How can a small protein grip a surface where acidic side chains, histidines and greasy patches lie side by side? Covering the hydrocarbon is favorable, but polar groups buried along with it need new partners in place of water. That is the problem posed by the helices and loops near the N-terminus of N-acetylglucosamine-induced protein 1, from Saccharomycetales.

Target sequence: MTASKYADHEFTWPEIQHIIRTNQLEVFARSKAQIEKYHSFKDTLNSKGTTVFKHLVVNSLHWCTAEEVAGIPDSQVTIAQSGAGLFQCASDLKIIRNDFPYYFADNITHLCVWSKRPIESDPESDIGDISEETRAVVETYIRDKFVDQLGIPRERLAWFRNWESLQSVKEISHIHVLIKDMSSEQLEQALASPM

Starting design, an 82-residue minibinder: MTEKEIEERILFYKLALKLQEFGYDPIEPLSELSFKLGSEESMKILKEFYEKAKKKTSKPVKYNDFPVEDAKEIMKELEKLK

Nothing here comes from an assay: every structure and every effect on binding is a model's prediction. Each mutant is compared with the parent, the best design up to that point. Substitutions are always in the binder.

## I6Q

Can glutamine stand in for the binder's I6, which lies in the first helix against target P14, E15 and H18?

The substitution is predicted to weaken binding, and the mutant has no reliable placement on the target. A polar amide probably makes a poor cover for the proline ring and the hydrocarbon around it.

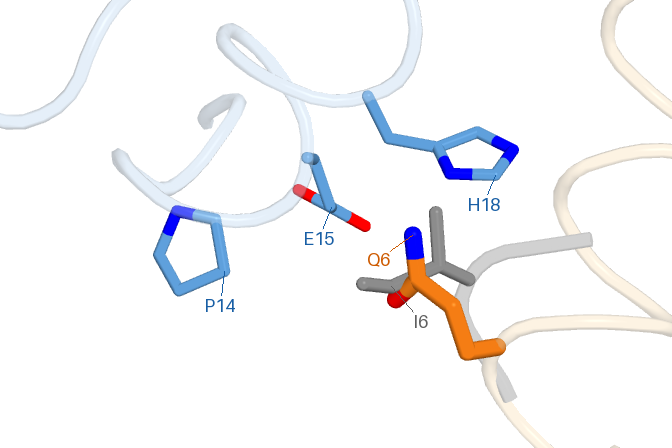
I6Q laid onto the parent's pose near P14, E15 and H18, with the old side chain gray, the new one orange and target residues blue. Here and below, any dashes link polar atoms that lie close in one sampled model; the text follows the consensus of the predictions, so the two can differ.

## R9E/Y13E

Binder R9 forms a salt bridge with target E15 and hydrogen bonds to H9 and the E10 backbone, while binder Y13 touches target A7, H9, F11 and V27. What if both become glutamate?

This is expected to reduce affinity, and the pose becomes uncertain. Charge repulsion from target E15 and the loss of an aromatic ring could each contribute.

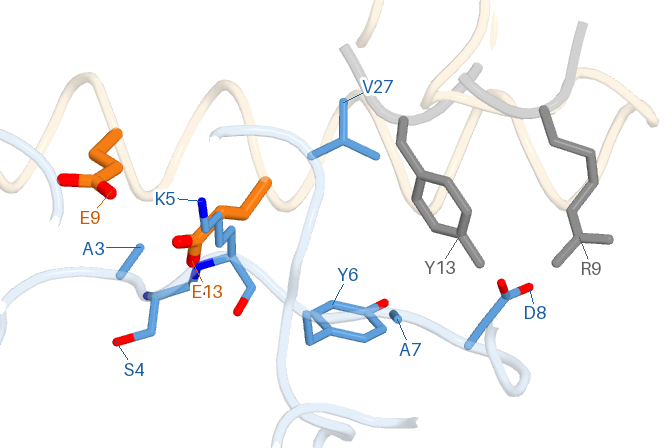
R9E/Y13E laid onto the parent's pose, with target residues A3 through D8 and V27.

## I10T

The binder's I10, also in the first helix, rests on target H18 and I19. How does threonine fare there?

Binding is predicted to weaken, with no dependable pose. Threonine keeps isoleucine's branching but is shorter and carries a hydroxyl, so it likely covers this greasy spot less well.

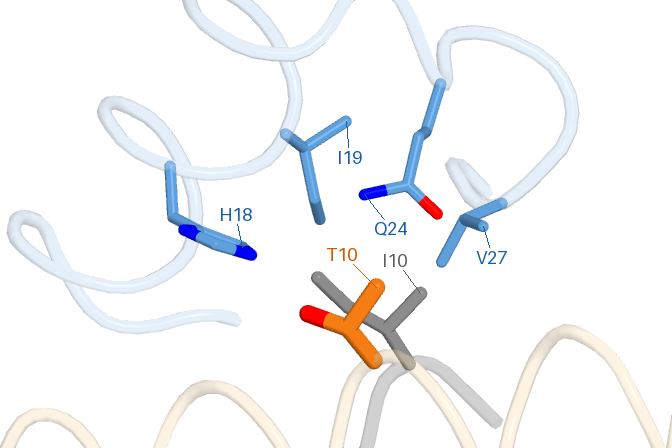
I10T with target H18, I19, Q24 and V27.

## I10K/D25S

What happens if binder I10, against target H18 and I19, becomes lysine, while the binder's loop residue D25, hydrogen bonded to target Y6, becomes serine?

The pair is expected to reduce affinity and leaves the docking unresolved. Lysine may bury a charge, and serine may fall short of the tyrosine, but the two effects cannot be separated.

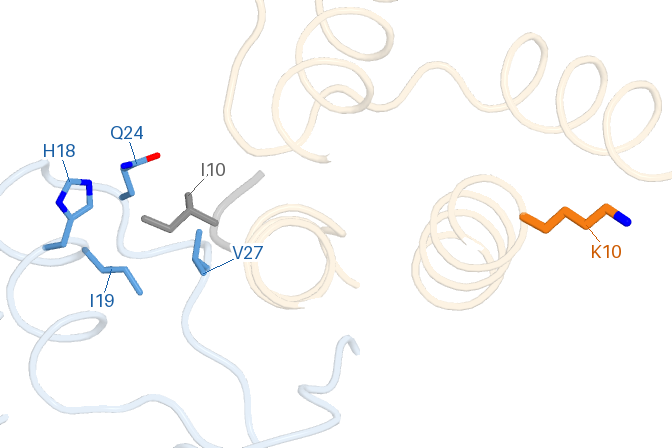
I10K laid onto the parent's pose beside target H18, I19, Q24 and V27.

## K14L

Binder K14 hydrogen bonds to target Q24 and leans on both Q24 and V27. Does leucine suit this spot on the first helix?

K14L is predicted to weaken binding, and no trustworthy pose emerges. Lysine offers a hydrocarbon stem for the valine and a polar tip for the glutamine, whereas leucine can presumably do only the first job.

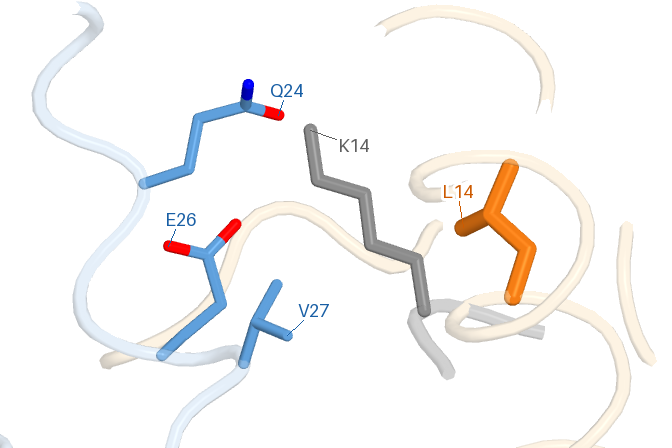
K14L laid onto the parent's pose near target Q24, E26 and V27.

## L17F

One helical turn along, the binder's L17 contacts target K5 and V27. What does phenylalanine do in its place?

It is expected to enhance affinity greatly, and this mutant becomes the parent. F17 keeps both contacts and also reaches target Y6 and A29, while binder R9 gains contact with target F11. The broad ring probably fills a space that leucine only partly occupies.

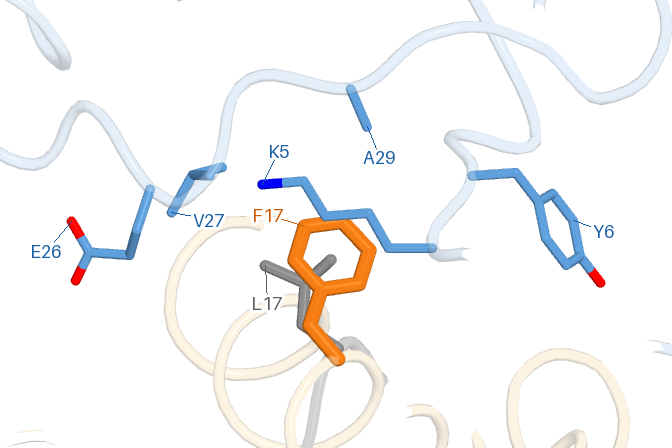
L17F among target K5, Y6, E26, V27 and A29.

## E7N/I10T

Binder E7 now hydrogen bonds to target H18 and Q24, and binder I10 touches target I19, Q24 and V27. What comes of shortening both, to asparagine and threonine?

Together they are predicted to weaken binding sharply. N7 keeps only the bond to H18, and T10 touches only V27. Thinner packing fits the earlier I10T result, though asparagine may share the responsibility.

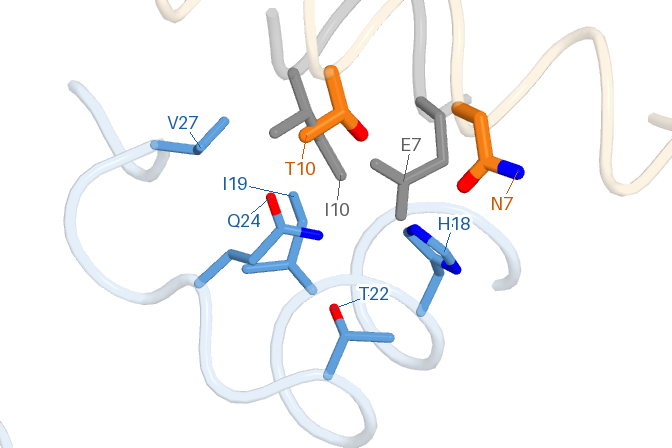
E7N/I10T with target H18, I19, T22, Q24 and V27.

## E7K/L33G

Suppose binder E7, with its bonds to target H18 and Q24, becomes lysine, and binder L33, a loop residue with no lasting target contact, becomes glycine. How does binding respond?

The mutant is expected to enhance affinity, and both substitutions are carried forward. K7 lies against H18 without either hydrogen bond, and G33 stays clear of the target. Elsewhere, binder D25 packs against target Y6, and the backbone of binder E28 bonds to that tyrosine. A positive charge may suit this acidic site, but this mutant cannot assign the credit.

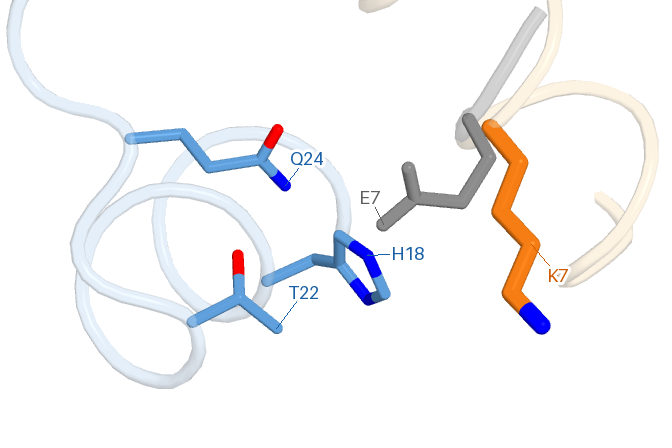
E7K beside target H18, T22 and Q24.

## D25E

The binder's D25 both hydrogen bonds to and packs against target Y6. Does one extra methylene matter?

D25E is predicted to weaken binding severely. The binder shifts, E25 merely grazes target Y6 and K32, and binder Y13 and K14 lose their polar links to target D8 and E26, respectively. Since the charge is unchanged, the loop seems to need aspartate's particular reach.

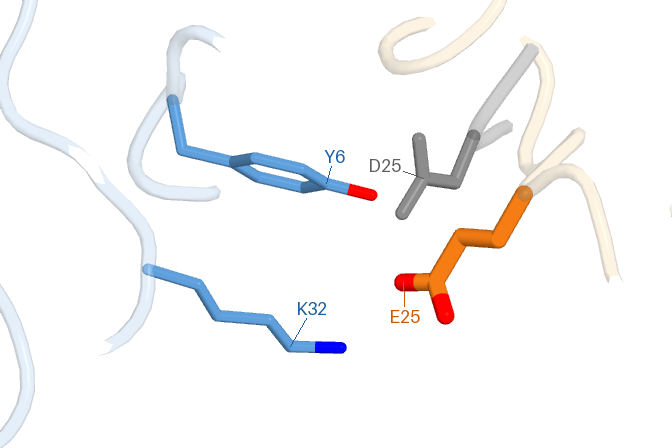
D25E with target Y6 and K32.

## R9Y/I27L

Binder R9 engages target H9, E10 and E15, and binder I27, in the second helix, sits on target Y6 and D8. Can tyrosine and leucine take over?

They are expected to reduce affinity greatly, leaving no credible pose. Tyrosine cannot form arginine's salt bridge, a plausible cause, although leucine's different shape may also matter.

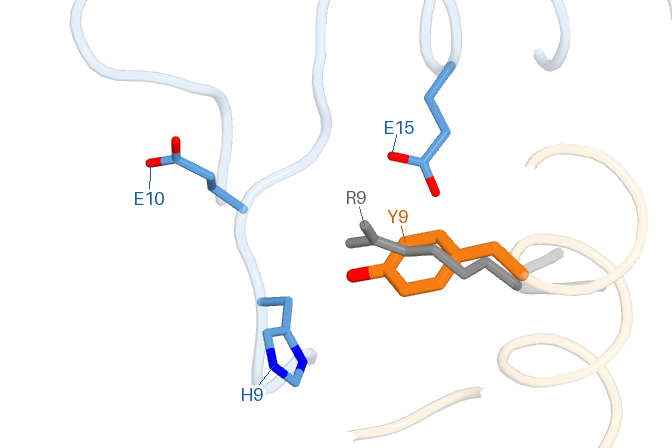
R9Y laid onto the parent's pose near target H9, E10 and E15.

## I27N/Y63W

What if binder I27, on target Y6 and D8, becomes asparagine, and binder Y63, a loop residue without steady target contact, becomes tryptophan?

The prediction is weaker binding. N27 keeps D8 but loses Y6, and W63 remains off the interface. Binder Y13 trades its bonds to target D8 for bonds to H9 and the E10 backbone. Losing the hydrophobic contact with Y6 may be the cost, though an indirect effect of tryptophan is possible.

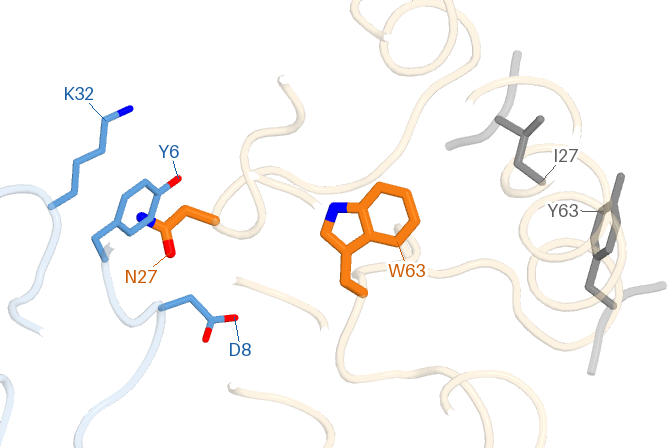
I27N/Y63W with the parent laid onto the mutant's pose, showing target Y6, D8 and K32.

## E3A

Early in the first helix, binder E3 only brushes target H18. What does trimming it to alanine do?

A large drop in affinity is predicted, and the mutant cannot be placed with confidence. So slight a contact does not explain the result.

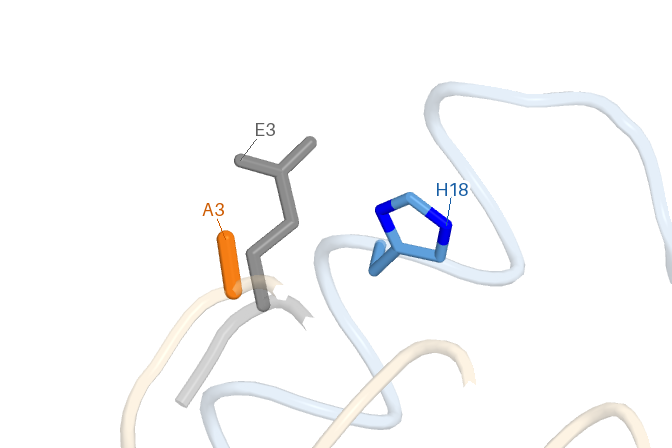
E3A next to target H18.

## I6L/F35V

Binder I6 covers target P14, E15 and H18, while the binder's loop residue F35 scarcely meets target H9. How do leucine and valine perform there?

This mutant is expected to reduce affinity steeply, and its pose is undetermined. Position 6 may need isoleucine's exact shape, or the smaller valine may unsettle the binder's own packing.

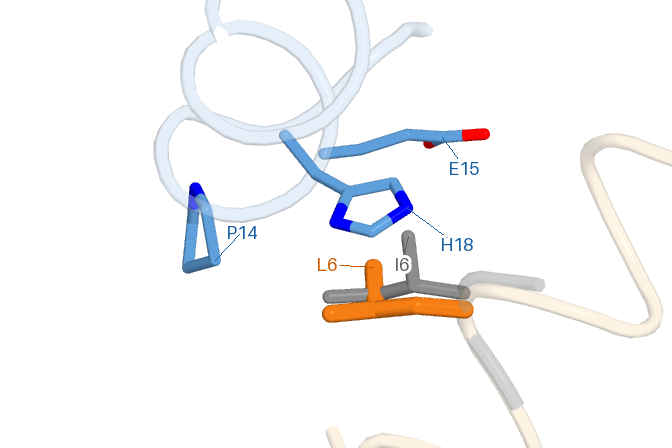
I6L with target P14, E15 and H18.

## M1Q

The binder's N-terminal M1 rests against target E15. What changes with glutamine?

M1Q is predicted to strengthen binding and joins the parent. Q1 touches and hydrogen bonds to both target T12 and E15. Binder R9 also gains a bond to target H9, and binder L30 meets target D8. An amide that can donate and accept hydrogen bonds likely suits this polar edge better than methionine does.

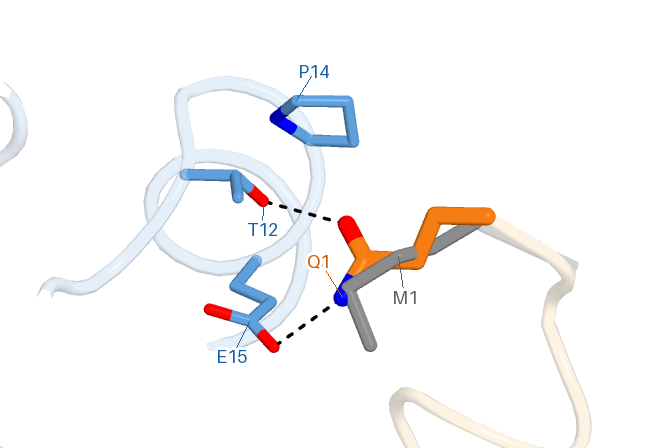
M1Q beside target T12, P14 and E15.

## Q1E/K7E

Binder Q1 bonds to target T12 and E15, and binder K7 lies on target H18. What is the effect of glutamate at both positions?

Affinity is expected to fall a long way. E1 hardly reaches T12 and loses E15, perhaps through charge repulsion. E7 bonds to target H18 and Q24, while binder R9 lets go of target H9. This pair cannot show how the loss divides between the substitutions.

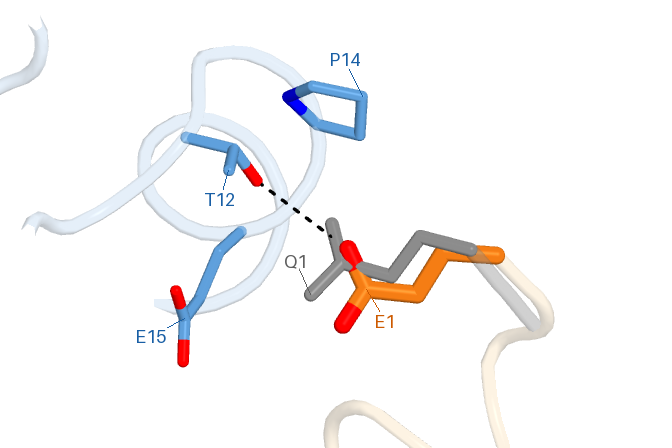
Q1E with target T12, P14 and E15.

## K7E

What does glutamate alone do in place of binder K7, which contacts target H18?

K7E by itself is predicted to weaken binding greatly. E7 forms hydrogen bonds to target H18 and Q24, yet binder I10 loses target H18, and binder F17 loses target A29. With G33 present in both designs, this isolates a preference for lysine over glutamate. Charge or neighboring packing apparently outweighs the added hydrogen bonds.

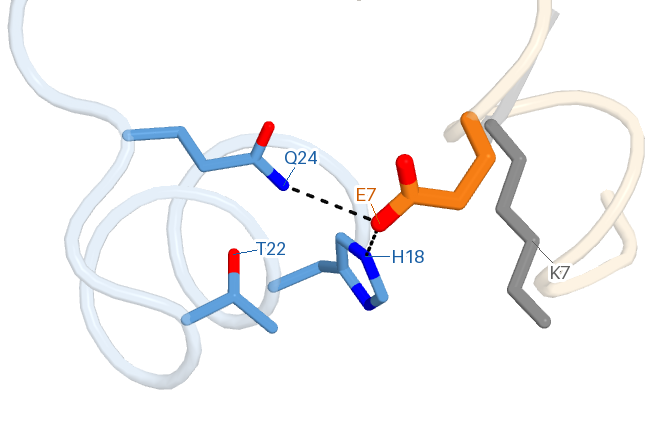
K7E near target H18, T22 and Q24.

## A16L

Binder A16, in the first helix, makes no persistent contact with the target. What happens when it grows to leucine?

The substitution is expected to reduce affinity. L16 only skims target Y6. Binder Q20 gains contacts with target K5 and the Y6 backbone, but binder E28 loses its bond to Y6, and binder L30 leaves target D8. The extra bulk may nudge the second helix out of place.

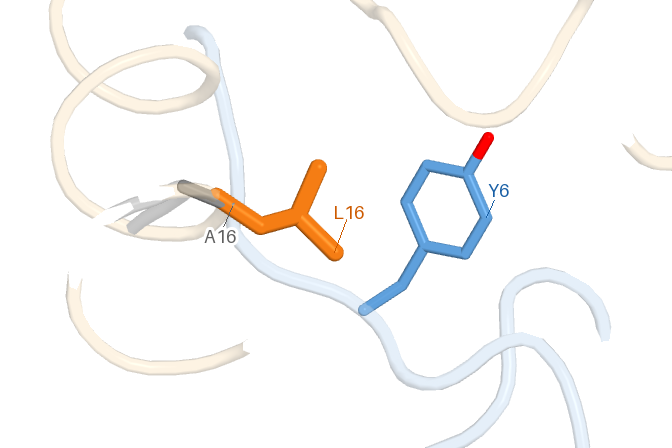
A16L beside target Y6.

## K14P

Binder K14 now bonds to target Q24, forms a salt bridge with E26 and touches V27. How does proline behave here?

It is predicted to weaken binding drastically, with no convincing pose. Like leucine, proline offers nothing polar to Q24 or E26, and lacking a backbone NH, it probably disturbs the helix too.

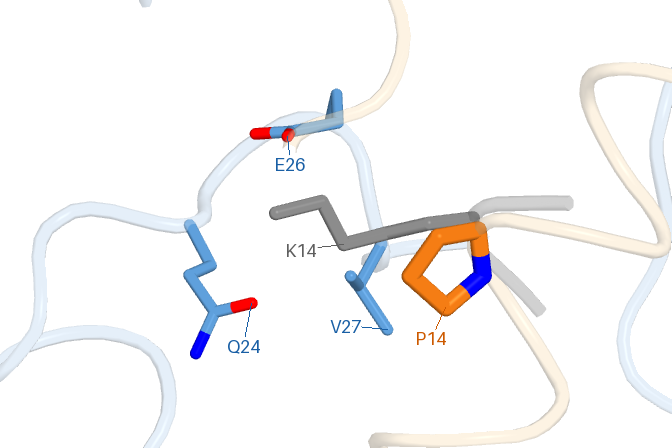
K14P laid onto the parent's pose near target Q24, E26 and V27.

## What does this target want from a binder?

The best design overall carries M1Q/E7K/L17F/L33G. It is expected to bind far more strongly than the start, and its interface is modelled with confidence.

Final sequence: QTEKEIKERILFYKLAFKLQEFGYDPIEPLSEGSFKLGSEESMKILKEFYEKAKKKTSKPVKYNDFPVEDAKEIMKELEKLK

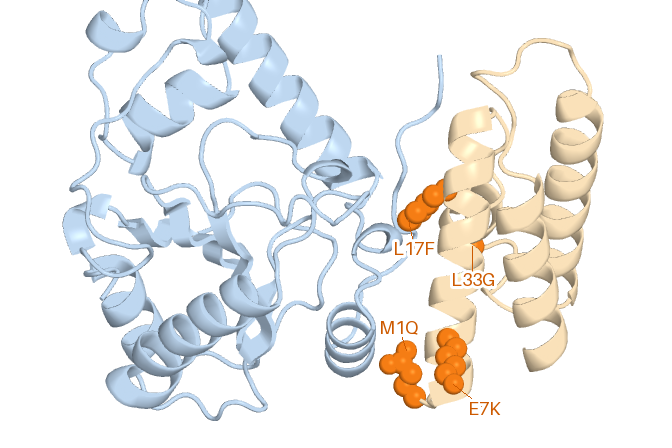
The whole final complex, with the target pale blue, the binder pale orange and side chains that differ from the start as orange spheres.

The predictions favor a first helix with a hydrophobic stripe: I6 on target P14, E15 and H18; I10 on H18, I19 and V27; Y13 on A7, F11 and V27; and F17 on K5, V27 and A29. The aromatic ring at position 17 brings the largest predicted gain.

Around that stripe, they favor positive charges and hydrogen bond donors. Binder R9 pairs with target E15, binder K14 with target Q24 and E26, and binder K7 lies on target H18, while a neutral amide at position 1 meets target T12 and E15. Beyond the helix, binder D25 and I27 hold target Y6, with the short aspartate preferred to glutamate. The evidence for R9, Y13 and I27 comes only from paired substitutions.

The predictions argue against polar side chains at binder positions 6 and 10, glutamate at 7, leucine or proline at 14, and added bulk at 16. They also favor keeping binder E3, although its contacts do not reveal why.